Engineer: The target is a STAS domain-containing protein from Verrucomicrobiota. Its site is mostly helical, with some strand and loop residues.

Target sequence: MYSVEADKSKRLVVISAAGRVTKEEAKQAAQRVRDILKDFAPGFRVLADFRWLQSMDTAAARHLAEIMDALTEKKVESVIRVMPDPHKDIGLNILSQFHYGPEIQITTFDTLADALQSLVKEGGETSEGMATRDQ

Starting antibody Fv: VH: EVQLVQSGAEVKKPGASVKVSCKASGYTFTDDAMHWVRQAPGQGLEWIGGIFPELGKTIYRRKFQGRVTMTADTSTSTVYMELSSLRSEDTAVYYCARLSFGANVYWGQGTLVTVSS VL: DVQVTQSPSSLSASVGDRVTITCRSSQSLYRYNGINLLSWYLHKPGKAPQLLIYEASNRASGVPDRFSGSGSGTDFTLTISSLQPEDFATYYCMQLLQVPLTFGQGTKVEIK

The two are predicted to dock like this:
């Protein structure tokens, strides 16, 4: 199961995944992101909510990479991820570095609450850099 | 069962090129990056670069930029590393490896490339 | 780029000795939830590198409990509590936080 939603007034795209994500669902999500981005200006932000993601089909990672490439091409400013399981994050971290440039701010949190707080702070702050949560 | 099987040893002259293959089985080739690491005689392990096979995205260590090309054939689950303008210092054992997950680390058996006149 | 530096470059030891190898990173390798993206490898000539420790402190499957990893942030240690004959090898740390992935220079452990 997946969801891709946009809030143009907040310049925010929200991508969510839950349960087992099939190859077909990941492909459809990638197409949905491309369609949404047709109407977006550069410099938007992304919230990727993976709190309920259990697994993905073996071929679904390709379409995740296609999403990352589309966001990069459209000049995403920052990507905030919610991933409670840090072991699932290790692969996503390396994949992100193959697709995002070093100028794109990527931050991962284990809770939605911390991710949402980061979105509020980022809107009011001028600093660039990776924000990571301490234990 | 995950296996990474590399092509056989190569002997090359300075200035030539070498292309080493790495075939993956028992694992979905397109899910993760394939990395290349070498060890020259008397030297440490050195990361050369990596490729994400489905999209052909590559990152190379700066030292190898301009001489290394990594490619993939997803239909055969095979990654290739080509190193050009070979020098005697390129004599090494070349490994393909999956390095990106915690305990899920897999290495090929290694390919000896010897560069001599 | 993230650099990792090992110490010492080599050491001589006897069977039964406690061996300590350090690895220092130019940047913090801390991710979150106590995870540090540093691995330790054992390497013998003619064999592929063998994963010993992942995430700074977790032993890989089949690795004896005499091997332990510790540290956080920028400073990490591999300890062999009682060196065995099969432990004479070269040891490497590797960081997984950023590409390019980088190895330490290696520590050769030789029999005294």
């Amino acid at each position: 199961m997946y969801s891709v939603e946009a809030d143009k007034s907040k310049r925010l795209v929200v991508i969510s995944a839950a349960g087992r994500v099939t190859k077909e669902e990941a492909k459809q999500a990638a197409q949905r992101v491309r369609d949404i981005l047709k109407d977006f200006a550069p410099g938007f932000r992304v919230l990727a909510d993976f709190r309920w993601l259990q697994s993905m089909d073996t071929a679904a990672a390709r379409h995740l990479a296609e999403i990352m490439d589309a966001l990069t091409e459209k000049k995403v400013e920052s990507v905030i991820r919610v991933m409670p399981d840090p072991h699932k994050d290790i692969g996503l971290n390396i994949l992100s570095q193959f697709h995002y440039g070093p100028e794109i701010q990527i931050t991962t949190f284990d809770t939605l609450a911390d991710a949402l707080q980061s979105l509020v702070k980022e809107g009011g702050e001028t600093s660039e850099g990776m924000a990571t949560r301490d234990q | 069962e995950v296996q990474l099987v590399q092509s056989g040893a190569e002997v090359k002259k300075p200035g030539a090129s070498v292309k080493v293959s790495c075939k993956a089985s028992g694992y979905t080739f397109t899910d993760d990056a394939m990395h290349w690491v070498r060890q020259a005689p008397g030297q440490g392990l050195e990361w050369i670069g990596g490729i994400f096979p489905e999209l052909g995205k590559t990152i190379y260590r700066r030292k190898f930029q301009g001489r290394v090309t990594m490619t993939a054939d997803t239909s055969t689950s095979t990654v290739y590393m080509e190193l050009s303008s070979l020098r005697s210092e390129d004599t090494a054992v070349y490994y393909c490896a999956r390095l990106s997950f915690g305990a899920n680390v897999y290495w090929g058996q290694g390919t000896l490339v010897t560069v001599s006149s | 780029d993230v650099q990792v530096t090992q110490s010492p470059s080599s050491l001589s030891a006897s069977v039964g000795d406690r061996v300590t190898i350090t690895c220092r990173s130019s940047q913090s390798l801390y991710r979150y939830n106590g995870i540090n993206l540093l691995s330790w490898y054992l390497h013998k000539p003619g064999k592929a590198p063998q994963l010993l420790i992942y995430e700074a402190s977790n032993r890989a499957s089949g690795v004896p409990d005499r091997f332990s990893g510790s540290g956080s942030g920028t400073d990490f240690t591999l300890t062999i509590s009682s060196l065995q004959p099969e432990d004479f090898a070269t040891y490497y740390c590797m960081q997984l936080l950023q590409v390019p992935l980088t190895f330490g220079q290696g520590t050769k452990v030789e029999i005294k």

Analyst: Every structure and binding effect here is computed rather than measured. Numbering is sequential along each chain.

Engineer: What does heavy-chain Ala33 to Arg do?

Analyst: Predicted affinity decreases sharply. This CDR-H1 alanine grazes target Phe98, and with arginine the antibody cannot be placed reliably. A long, charged side chain probably doesn't fit beside that ring.

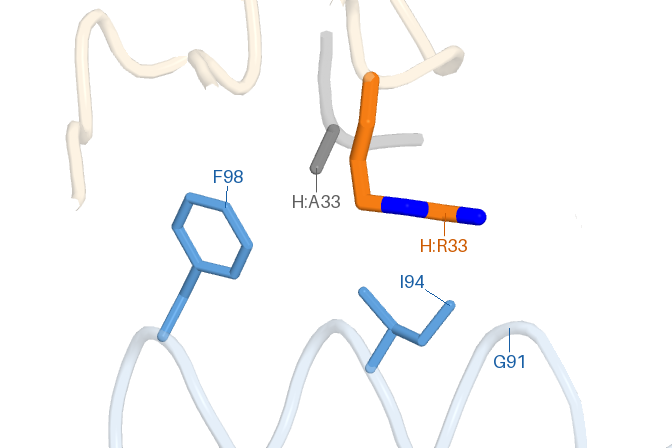
Heavy-chain Ala33 to Arg near target Gly91, Ile94 and Phe98, with the old side chain gray, the new orange and target residues blue. Only one of the repeated predictions is pictured each time, with dashes for its possible hydrogen bonds; a bond that most other predictions lack is treated as absent in the text.

Engineer: And heavy-chain Ile51 to Thr with Ser100 to Tyr?

Analyst: The design scores level with the start. Either residue at 51, in CDR-H2, only brushes target Phe98. In CDR-H3, serine skims target Ile90, Gly91 and Ile94, while tyrosine finds no lasting partner. Contacts with target Thr58 and Arg62 also disappear, without evident cost.

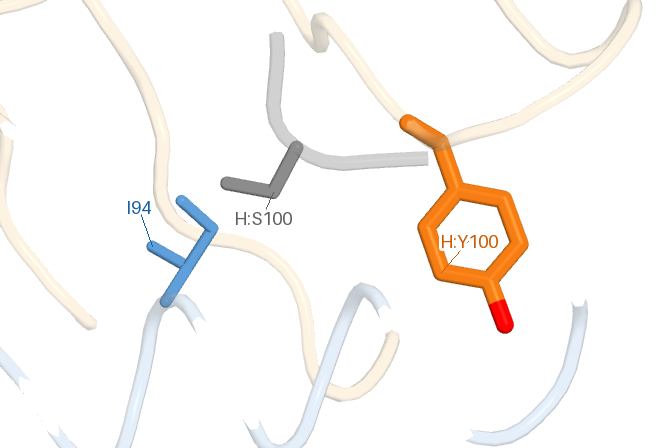
Heavy-chain Ser100 to Tyr, with target Ile94.

Engineer: What about heavy-chain Ile59 to Val with light-chain Gly34 to Asn?

Analyst: Predicted affinity holds steady. Valine, in CDR-H2, rests against target Phe98 as isoleucine does, and neither residue at 34, in CDR-L1, engages the target consistently.

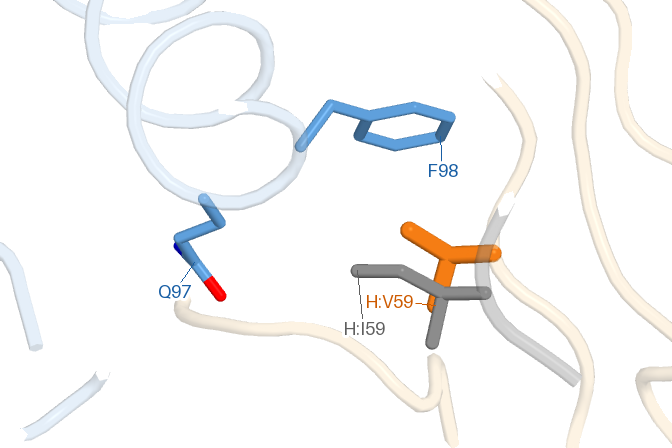
Heavy-chain Ile59 to Val, with target Gln97 and Phe98.

Engineer: Heavy-chain Thr28 to Leu together with Lys57 to Tyr?

Analyst: That is a poorer predicted binder than the start. Thr28, in CDR-H1, lies against target Thr58. Lys57, in CDR-H2, forms a salt bridge with target Asp69 and touches target His99. The variant has no dependable pose, and this design alone cannot separate the changes.

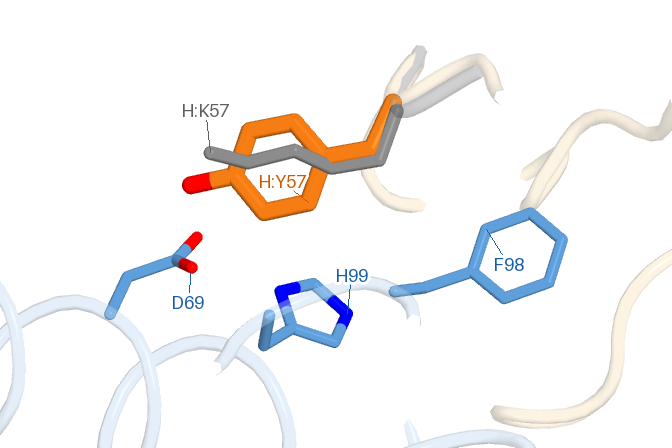
Heavy-chain Lys57 to Tyr, overlaid on the earlier pose, with target Asp69, Phe98 and His99.

Engineer: How does light-chain Asn33 to Ile fare?

Analyst: It scores far below the start. This CDR-L1 asparagine sits against Asp110 in a target loop, and isoleucine leaves the pose uncertain. A branched, nonpolar group may be a poor neighbour for that carboxylate.

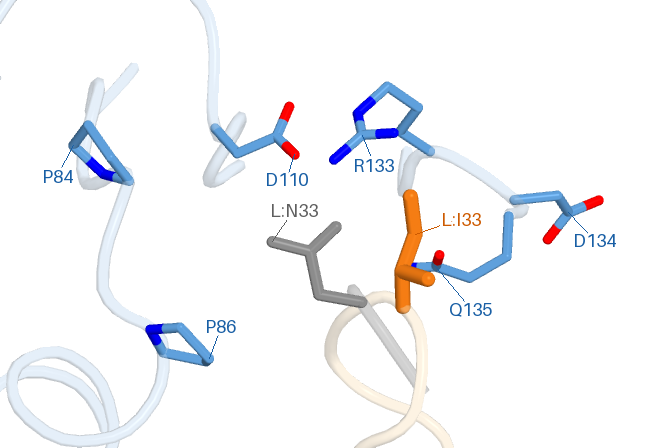
Light-chain Asn33 to Ile, overlaid on the earlier pose, with target Pro84, Pro86 and Asp110.

Engineer: And heavy-chain Lys57 to Tyr alone?

Analyst: It is predicted to bind worse, so this change is harmful even without the leucine at 28. Again no reliable pose emerges. Perhaps a rigid ring cannot fit where flexible lysine meets target Asp69 and His99.

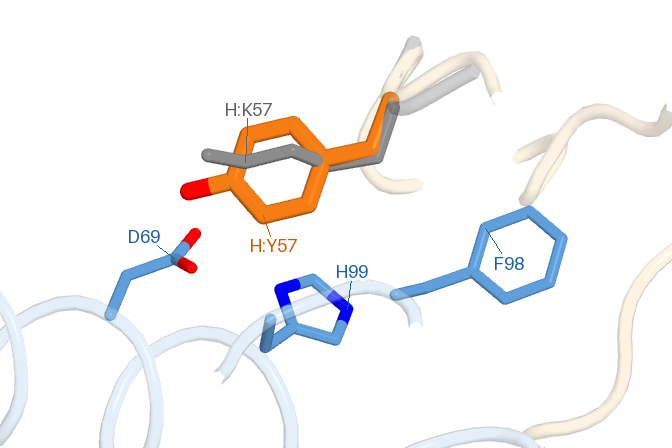
Heavy-chain Lys57 to Tyr alone, overlaid on the earlier pose, with target Asp69, Phe98 and His99.

Engineer: What about heavy-chain Lys57 to Arg with light-chain Arg31 to Tyr?

Analyst: Predicted affinity increases, and this becomes the running best. Heavy-chain Arg57 keeps the salt bridge, adding contact with target Phe98 and a hydrogen bond to target His99. In CDR-L1, Arg31 pairs with target Asp89 but lies near the positive target Arg81. Tyrosine hydrogen-bonds to both, plausibly relieving repulsion. The pose shifts, gaining contact with target Phe109 and losing others, including a salt bridge to target Arg62. Neither change can take sole credit.

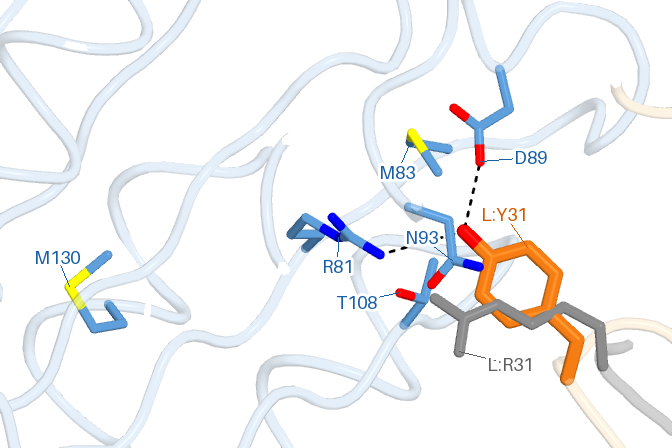
Light-chain Arg31 to Tyr, with target Arg81, Asp89 and Asn93.

Engineer: From there, light-chain Tyr32 to Met?

Analyst: The design scores below the running best. This CDR-L1 tyrosine hydrogen-bonds to the backbone of target Met83 and lies against target Met83, Pro86, Thr108, Phe109 and Asp110. Methionine loses the Met83 and Phe109 contacts, and light-chain Asn33 loses its bond to target Pro84's backbone. The ring and hydroxyl probably both help.

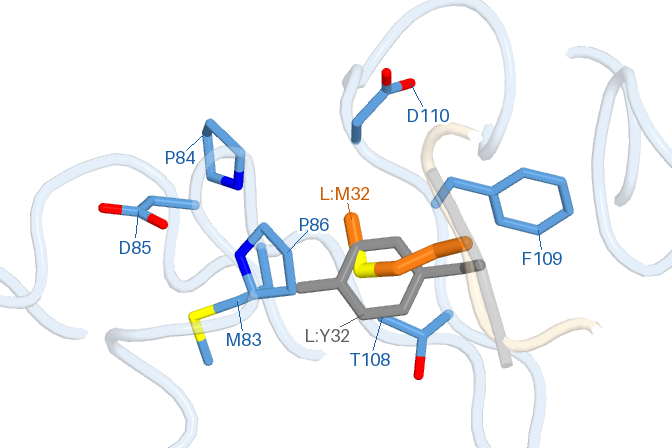
Light-chain Tyr32 to Met, with target Met83, Pro86, Thr108, Phe109 and Asp110.

Engineer: What does light-chain Leu97 to Tyr do?

Analyst: It gives a better predicted binder and is carried forward. The contacts don't explain why: leucine's backbone, in CDR-L3, hydrogen-bonds to target Asn93 and Gln97, whereas tyrosine only grazes Gln97.

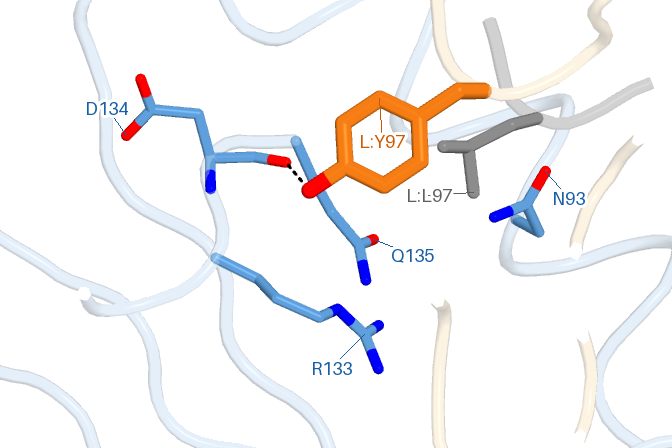
Light-chain Leu97 to Tyr, with target Asn93, Arg133, Asp134 and Gln135.

Engineer: Heavy-chain Ser100 to Ala with Phe101 to Leu?

Analyst: Predicted affinity decreases. In CDR-H3, Phe101 covers target Ile90 and Asn93, while leucine meets the charged target Asp89 instead. Alanine loses serine's faint contacts, and other contacts with target Pro86, Asn93 and Phe98 go too. Losing the ring may be the cause, but that change isn't isolated.

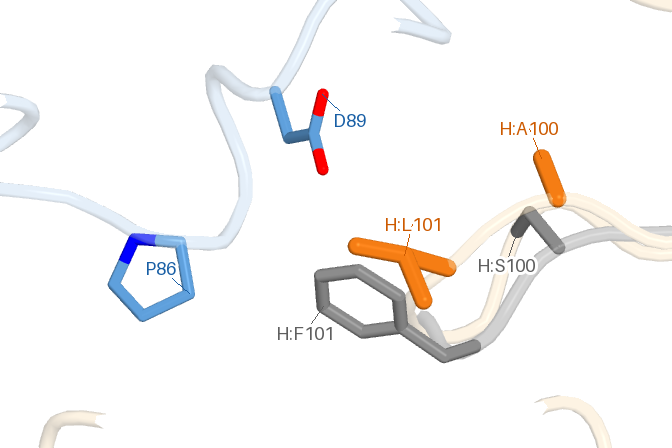
Heavy-chain Ser100 to Ala and Phe101 to Leu, with the old binder overlaid on the new pose, near target Pro86 and Asp89.

Engineer: And heavy-chain Phe52 to Met with light-chain Leu101 to Tyr?

Analyst: This scores above the running best and replaces it. In CDR-H2, phenylalanine contacts target Leu95, while methionine reaches both Leu95 and Phe98, perhaps because it can bend along that hydrophobic patch. In CDR-L3, tyrosine settles against target Gln97, which leucine hardly reaches. Either change, or both, could be responsible.

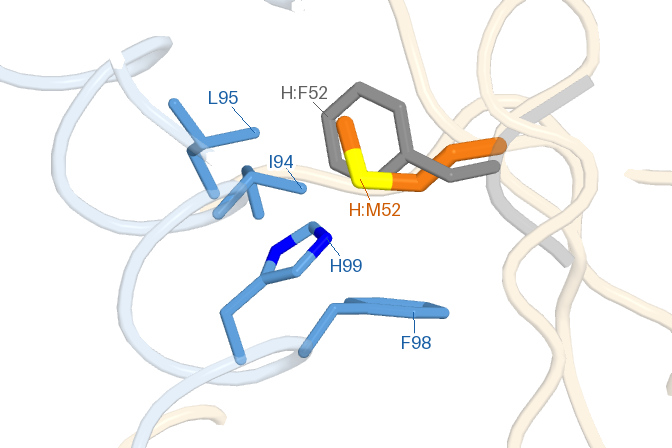
Heavy-chain Phe52 to Met, with target Ile94, Leu95, Phe98 and His99.

Engineer: What about heavy-chain Leu55 to Ala with Arg57 to Ser?

Analyst: Predicted binding is about the same, so the running best stays. At 55, in CDR-H2, contact moves from target Arg62 to Ala61. Serine gives up the salt bridge to target Asp69 but still touches target Phe98 and hydrogen-bonds to target His99. The bridge seems dispensable here, although new packing, including heavy-chain Met52 against target Ile94, may compensate.

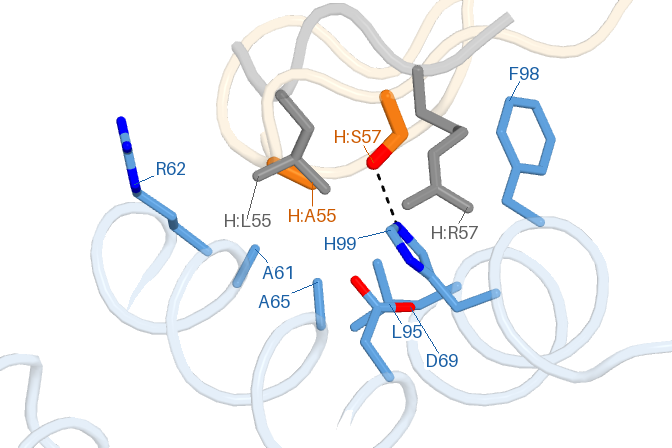
Heavy-chain Leu55 to Ala and Arg57 to Ser, with target Ala61, Arg62, Asp69, Phe98 and His99.

Engineer: Heavy-chain Ile59 to Thr?

Analyst: It scores alongside the running best and isn't kept. Threonine preserves the contact with target Phe98, and light-chain Tyr101 gains a hydrogen bond to target Gln97. Like valine, threonine shares isoleucine's branching near the backbone, which may be enough here.

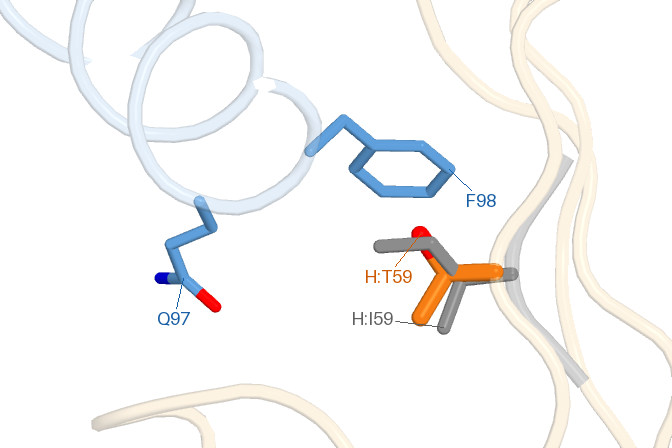
Heavy-chain Ile59 to Thr, with target Gln97 and Phe98.

Engineer: What happens with the reversal, light-chain Tyr97 to Leu?

Analyst: Predicted affinity is essentially unchanged, and tyrosine stays. Both residues hydrogen-bond to target Gln97 through their backbone, and with leucine, light-chain Tyr101 bonds to it as well. Tyrosine's earlier advantage may depend on the surrounding residues.

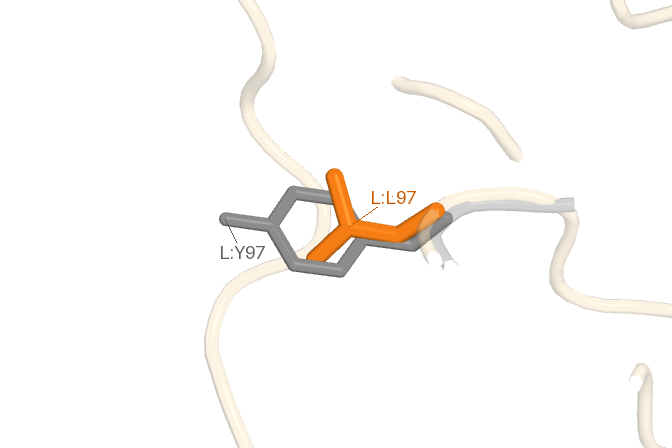
Light-chain Tyr97 to Leu, with no target residue near enough to draw.

Engineer: And heavy-chain Gly50 to Thr?

Analyst: It is predicted to bind worse. This CDR-H2 glycine scarcely meets target Phe98. Threonine presses against the ring, but heavy-chain Ala33 and His35 lose their hold on it, and heavy-chain Glu54 trades its bond to target Arg62 for contact with target Thr58. The added bulk probably displaces better packing.

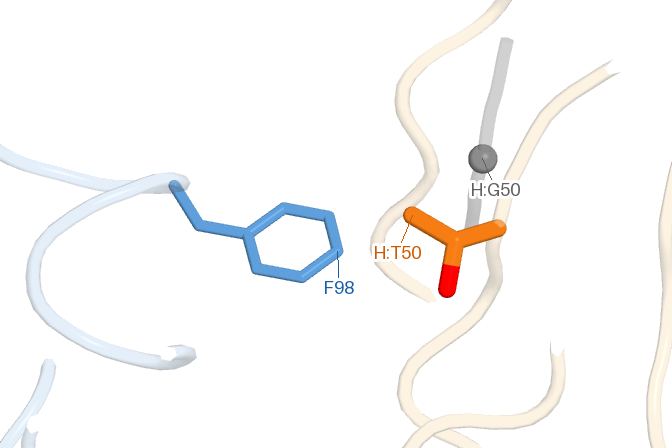
Heavy-chain Gly50 to Thr, with target Phe98.

Engineer: Which design is best overall?

Analyst: The one combining heavy-chain Phe52 to Met and Lys57 to Arg with light-chain Arg31 to Tyr, Leu97 to Tyr and Leu101 to Tyr. It is a far better predicted binder than the start, with a confidently modelled interface.

Its sequences: VH: EVQLVQSGAEVKKPGASVKVSCKASGYTFTDDAMHWVRQAPGQGLEWIGGIMPELGRTIYRRKFQGRVTMTADTSTSTVYMELSSLRSEDTAVYYCARLSFGANVYWGQGTLVTVSS VL: DVQVTQSPSSLSASVGDRVTITCRSSQSLYYYNGINLLSWYLHKPGKAPQLLIYEASNRASGVPDRFSGSGSGTDFTLTISSLQPEDFATYYCMQLYQVPYTFGQGTKVEIK

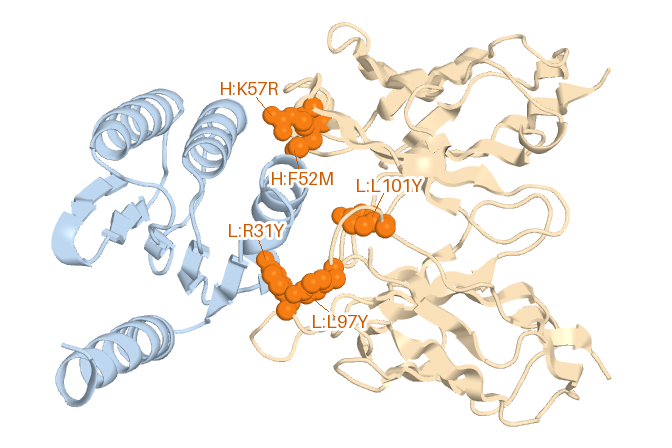
The final complex, with the target pale blue, the binder pale orange and side chains that differ from the start as orange spheres.

Engineer: So what does this target want from a binder?

Analyst: The predictions favor surrounding target Phe98 with heavy-chain Ala33, His35, Met52, Arg57 and a branched residue at 59, while heavy-chain Phe101 covers target Ile90 and Asn93. On the light chain, they favor neutral hydrogen-bonding side chains: Tyr31 by target Arg81 and Asp89, and Tyr32 and Asn33 along the target backbone at Met83 and Pro84. The CDR-L3 backbone and light-chain Tyr101 hold target Gln97.

They disfavor added bulk at heavy-chain 33 and 50, tyrosine at heavy-chain 57, nonpolar replacements at light-chain 32 and 33, and trimming heavy-chain Ser100 and Phe101 together.